Mutations in a nanobody modeled against RuvX

The starting design was a 121-residue nanobody (VHH) directed at the Holliday junction resolvase RuvX from Flavobacteriaceae. Every complex described here was modeled, and every binding outcome is a prediction from those models, not a measurement.

Target: MRTIGIRANPKEIFFAVIEQNKGENTVLVIDKLILPISLSTPDKLNFIRKTIIDIINQYQVTKAGIKITEGNAQSISIERVSIEAVIQELFSSCSVQKYFGGNISKISRLLCIGNNGDFKKIVSGEQIPIGLEFLKDNNDQEREAVLSALAALNL

Starting design: QVQLQESGGGLVQAGGSLRLSCAASGTVDKKGAWGWYRQAPGKEREFVAAIFAFVFKFYADSVKGRFTISRDNAKNTVYLQMNSLKPEDTAVYYCAVQVRMWISRDDDDYWGQGTQVTVSS

Numbering is sequential along each chain, without an antibody scheme. The binder's A33, Y37, A50 and Q98 gathered around I130 in a target loop. In CDR2, F56 and F58 lay against the target's helical leucines, while K57 paired its backbone with target strand residue N25. CDR3 reached target D118, K121 and Q127. Each variant was made from, and compared with, the best design so far, called the parent.

1. K31A, F56L and M101G were combined. K31 (CDR1) had touched target C112, F56 target L111, L150 and L153, and M101 (CDR3) target I122, P129 and Q127. Predicted affinity was about unchanged, and the parent was kept. A31 still met C112, L56 only grazed the leucines and G101 had no steady partner. New packing by binder F52 and W102 may have offset the losses.

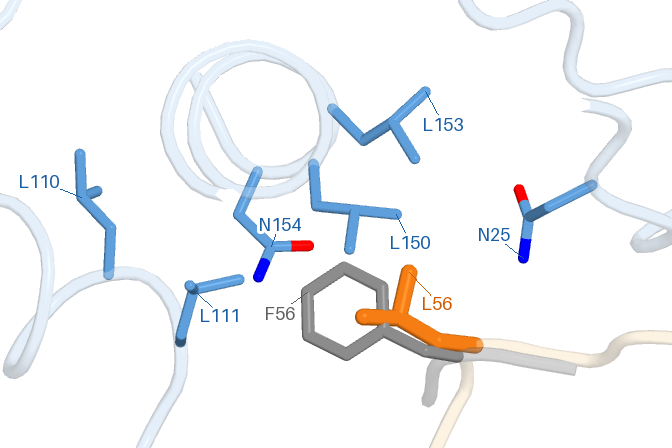
F56L beside target L111, L150 and L153, with the old side chain gray, the new one orange and target residues blue. Only one of the repeated predictions is pictured each time, with dashes for its possible hydrogen bonds; the text follows the consensus of the predictions, so the two can differ.

2. A53S altered a CDR2 residue resting on target C112, and D107S a CDR3 residue without steady contact. The variant was a better predicted binder and became the parent. The S53 hydroxyl hydrogen-bonded to the backbone of target L111, while S107 remained free. That bond plausibly helped, although the mutations were not separated.

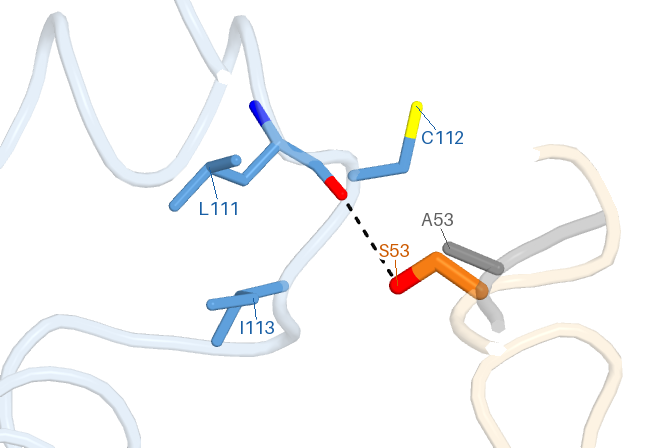
A53S with target L111, C112 and I113.

3. F58L shortened a side chain lying on target N25, L132 and L150, and S104I replaced a CDR3 serine that skimmed target K121. The pair was predicted to be harmful and was discarded. The model could not place the binder reliably. Leucine may have covered the hydrophobic patch less well than a ring, but I104 could also have been responsible.

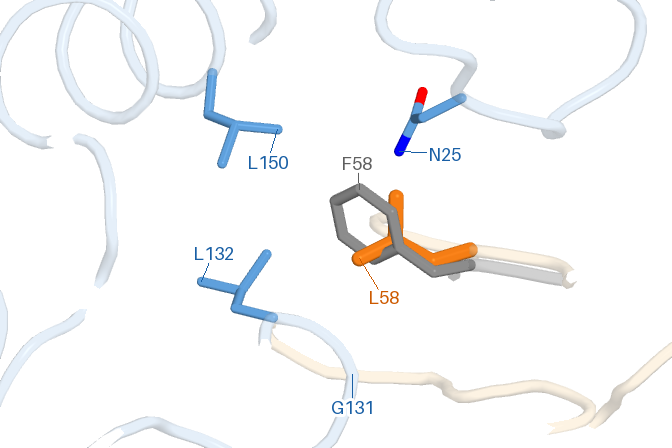
F58L with target N25, L132 and L150.

4. F56L was paired with I103L. F56 had contacted target L111, L150, L153 and N154, and the I103 backbone (CDR3) had bonded to target Q127. This variant was inferior by the score and was dropped. Its placement was uncertain, and because F56L had been tolerated in variant 1, the lost ring alone was an incomplete explanation.

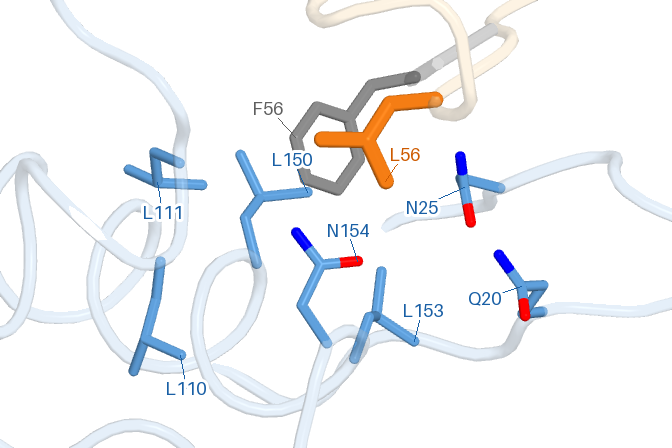
F56L with target L111, L150, L153 and N154.

5. M101G and I103G removed the side chains flanking W102. M101 had only brushed target D118 and P129, and I103 had bonded to target Q127 through its backbone. Predicted affinity was far higher, and both glycines were carried forward. G103 kept the Q127 bond, and W102 now reached target L111 within a hydrophobic pocket. Glycine's flexibility probably let the loop reseat the tryptophan. M101G had brought no net gain in variant 1, suggesting that I103G or the pairing mattered.

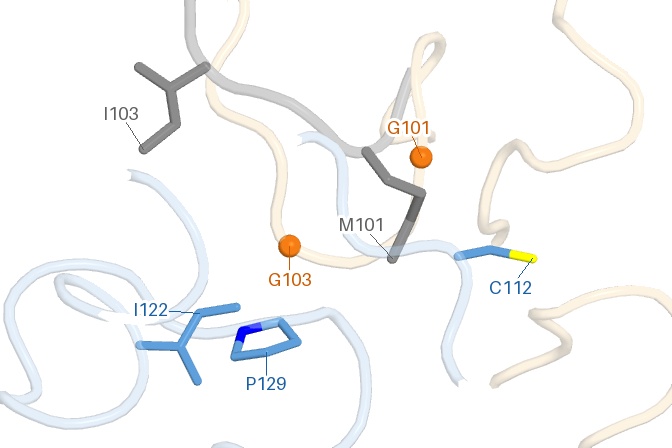
I103G and M101G near target C112, I122 and P129, with the old binder laid onto the new pose.

6. A33L enlarged a CDR1 residue at the edge of target I130. Q98V replaced a CDR3 glutamine that packed on I130 and bonded to its backbone. The result was a far poorer predicted binder and was rejected. No dependable pose emerged. Valine cannot make that side-chain hydrogen bond, and leucine may have crowded the loop.

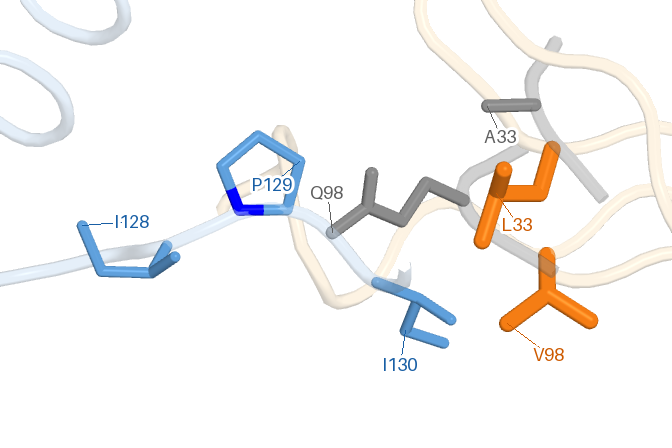
Q98V and A33L with target I128, P129 and I130.

7. S53Y, S104D and R105K came together. S53 had bonded to the target L111 backbone, while S104 and R105 lay loosely by target D118 and Q127. The set was predicted to be severely damaging, so the parent stood. The binder's position was unresolved. Tyrosine may have been too large for the serine's site, though the CDR3 mutations could have contributed.

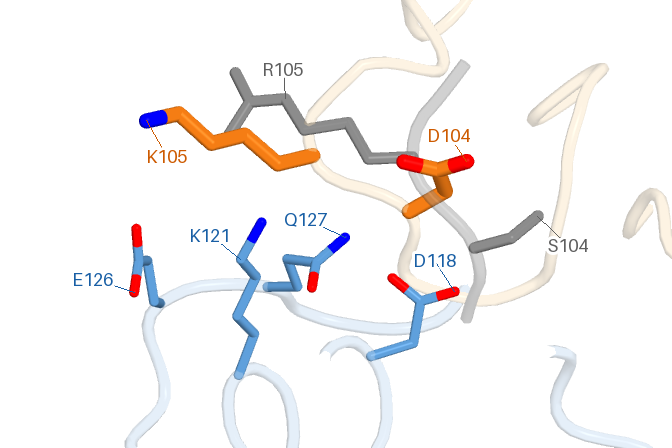
R105K and S104D near target D118, K121 and Q127.

8. K57Y, W102F and G103A were introduced. K57 had paired with the backbones of target G23 and N25, and G103 had bonded to target Q127. W102 had filled the pocket of target L111, I113, P129, L132, L147 and L150, bonding to the C112 and I130 backbones. Predicted affinity was far lower, and none was kept. Y57 lost the G23 bond, A103 the Q127 bond, and F102 both its bonds and its leucine contacts. The smaller ring, which lacks the indole NH, probably suited the pocket poorly.

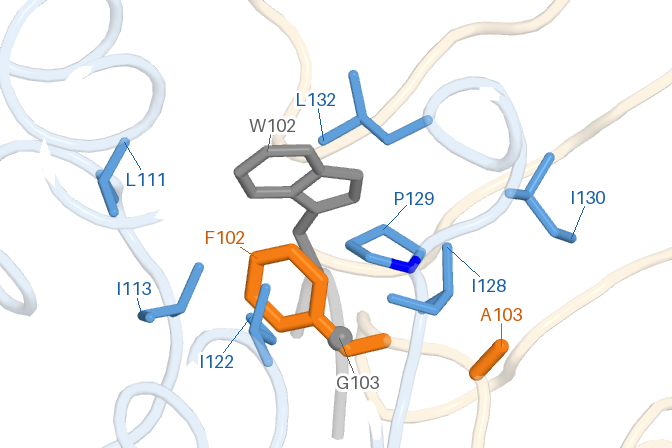
W102F and G103A with target L111, I113, P129, I130 and L132.

9. W34N (CDR1) and G101D changed residues in only marginal contact with target I130 and C112, respectively. The variant was inferior by the score and was set aside. The pose shifted, N34 stayed peripheral and D101 found no steady partner. Aspartate may have restricted the loop or been repelled by nearby target D118.

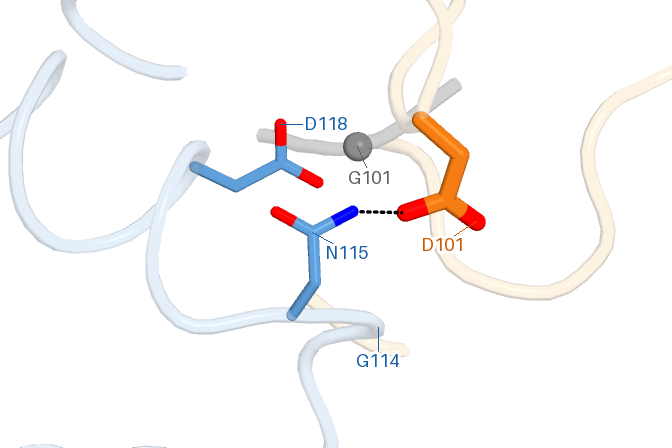
G101D near target G114, N115 and D118, with the old binder laid onto the new pose.

10. V97L and S104I enlarged CDR3 residues, the first grazing target I130 and the second target D118 and Q127. They were predicted to be harmful and were not retained. L97 remained marginal, I104 packed on D118, and binder W102 lost its backbone bond to target C112. A hydrophobic group beside a carboxylate was probably poor compensation.

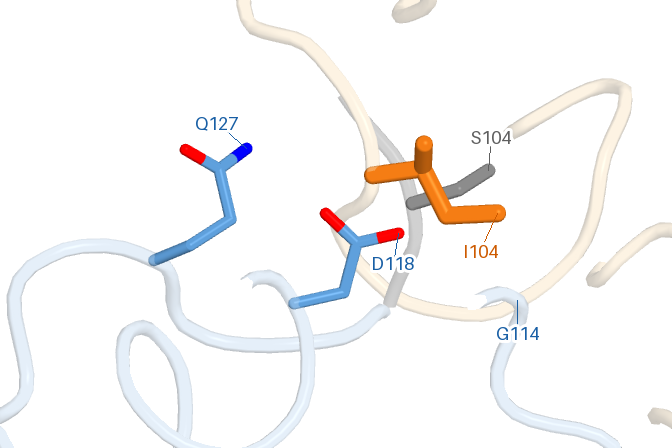
S104I with target G114, D118 and Q127.

11. F54W changed a CDR2 residue without steady contact, and S104N the serine near target D118 and Q127. A poorer predicted binder resulted, leaving the parent in place. Neither new side chain engaged firmly, but the pose moved and binder W102 left target L111. The mutated residues' own contacts did not explain the loss.

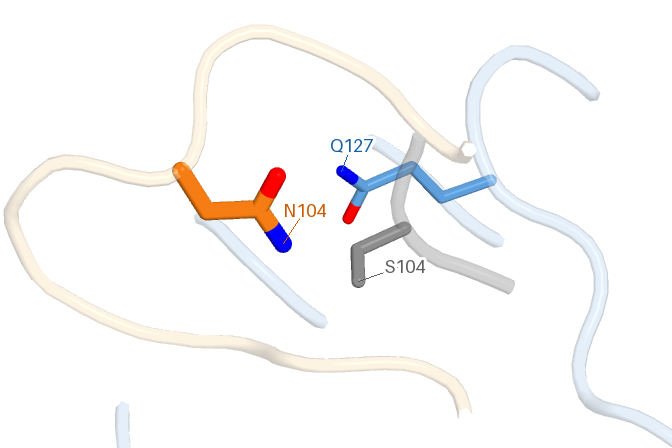
S104N near target Q127, with the old binder laid onto the new pose.

12. K57Q and G103V altered residues whose backbones had bonded to the target, K57 at G23 and N25 and G103 at Q127. The variant was far inferior by the score and was discarded. Q57 lost the G23 bond. V103 packed on target D118, K121, I122 and Q127, but its Q127 bond disappeared, as did those from binder W102 to target C112 and I130. The branched side chain likely distorted the loop.

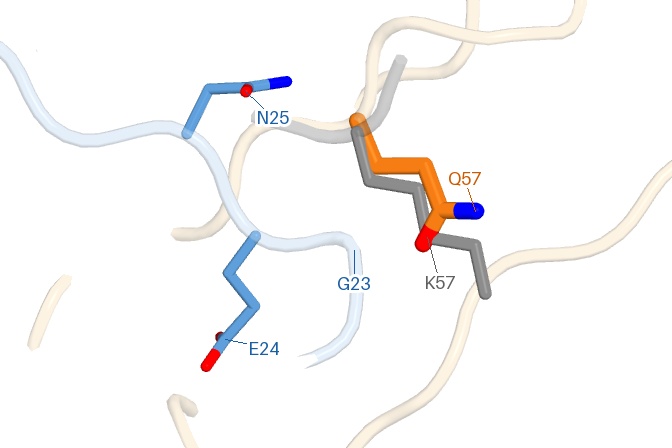
K57Q with target G23, E24 and N25.

13. F56Y added a hydroxyl to the ring touching target L111, L153 and N154, and G103Y replaced the glycine bonded to target Q127. Predicted affinity was lower, and the parent was retained. Y56 bonded to target N154 and the L150 backbone. Y103 rested on target D118, while binder W102 lost contact with target L111, C112 and L147. Once more, a side chain at 103 appeared to disturb the tryptophan.

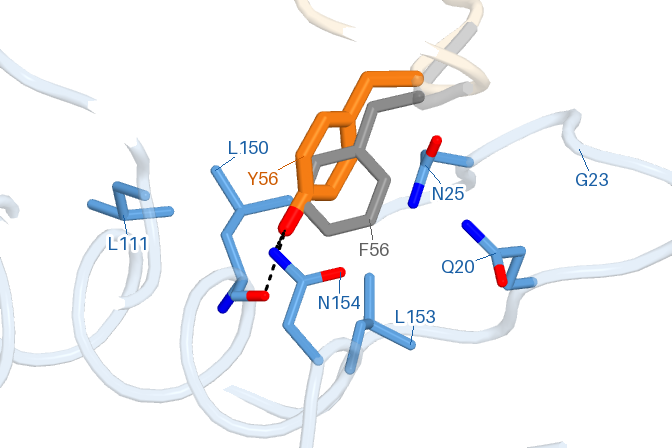
F56Y with target L111, L150, L153 and N154.

14. G32L and W34V in CDR1 accompanied R105G in CDR3. G32 had lacked steady contact, W34 had skimmed target I130, and R105 target D118 and Q127. The combination was predicted to be advantageous and became the parent. The mutated residues made little contact, but in a shifted pose binder A33 and Y37 packed on target I130, and F52 on target I113. The benefit was probably indirect, although similar contacts had appeared in variant 9 without a gain.

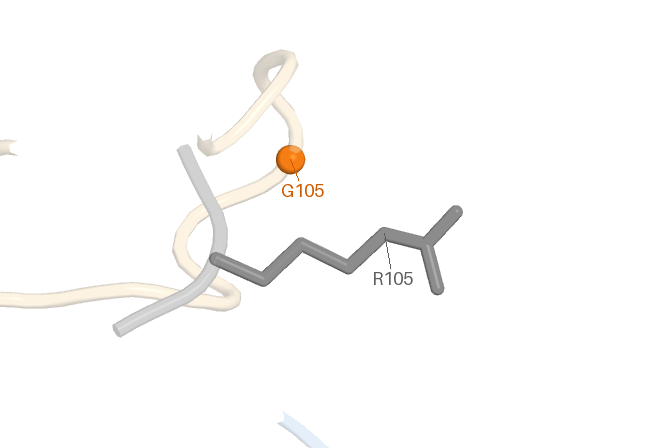
R105G, with the old binder laid onto the new pose and no target residue close enough to draw.

15. K57R replaced the lysine whose backbone paired with target N25, while V99F and S104D changed CDR3 residues without steady contacts. The variant was superior by the score, and all three were adopted. R57 kept the pairing, packed on target G23 and bonded to its backbone. Binder S53 and V55 also packed on target C112. F99 and D104 stayed unengaged, making arginine's added bond a plausible but unisolated cause.

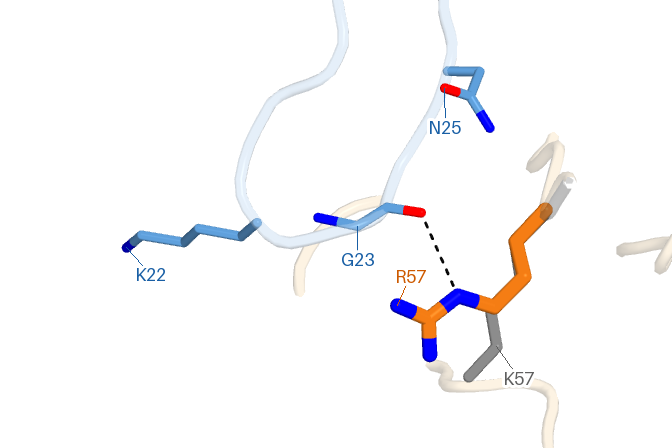
K57R with target K22, G23 and N25.

16. F56Y was combined with Q98E. F56 had lain on target L111, L150 and L153, and Q98 had bonded to the target I128 and I130 backbones. The pair was predicted to be strongly damaging and was rejected. Y56 gained hydrogen bonds to target L110, L150 and N154, but E98 lost both backbone bonds and hardly reached I130. Unlike glutamine, charged glutamate cannot donate to backbone carbonyls, which likely contributed.

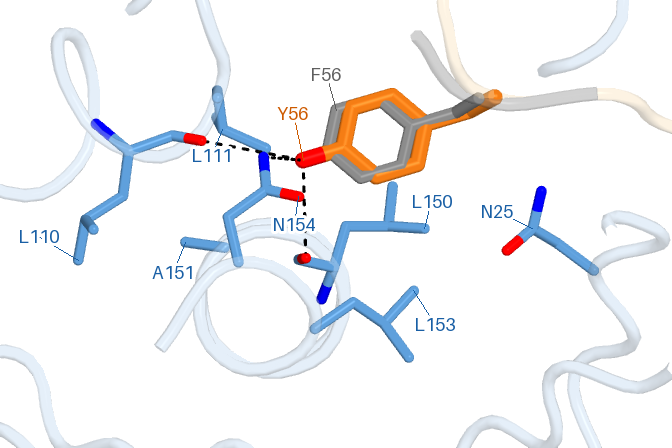
F56Y with target L110, L111, L150, L153 and N154.

The best design was variant 15, carrying G32L, W34V, A53S, K57R, V99F, M101G, I103G, S104D, R105G and D107S. It was a far better predicted binder than the start, with a confidently modeled interface.

Final design: QVQLQESGGGLVQAGGSLRLSCAASGTVDKKLAVGWYRQAPGKEREFVAAIFSFVFRFYADSVKGRFTISRDNAKNTVYLQMNSLKPEDTAVYYCAVQFRGWGDGDSDDYWGQGTQVTVSS

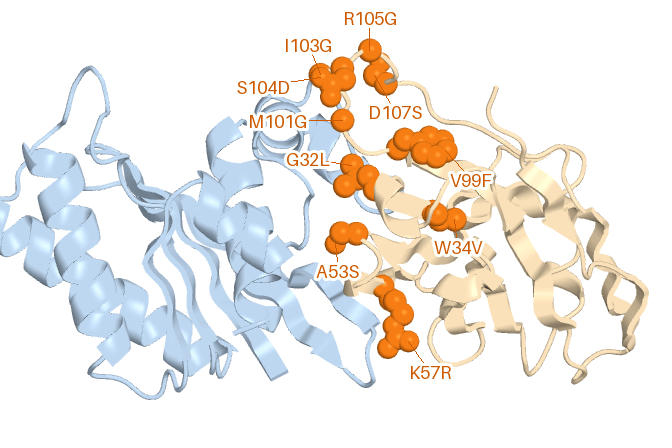
The final complex, with the target pale blue, the binder pale orange and side chains that differ from the start as orange spheres.

The predictions favored a binder that enclosed the target's P129–I130 loop with A33, Y37, A50 and F52, and offered its backbone a neutral hydrogen-bond donor at Q98. The target's leucines, L111, L132, L150 and L153, were best covered by phenylalanines at binder positions 56 and 58. A small hydroxyl at 53 suited the target L111 backbone, and arginine at 57 suited the edge formed by target G23 and N25. In CDR3, the models favored tryptophan at 102 between glycines, although its seat varied and it finally lay on target K121, Q127 and P129 rather than among the leucines.

Variants that replaced Q98, F58 or W102, restored a side chain at 103, or put bulk at 33 or 53 or isoleucine at 104 were all poorer predicted binders. The extra hydrogen bonds of tyrosine at 56 never came with a net gain. Because mutations were always made in groups, these preferences remain inferences.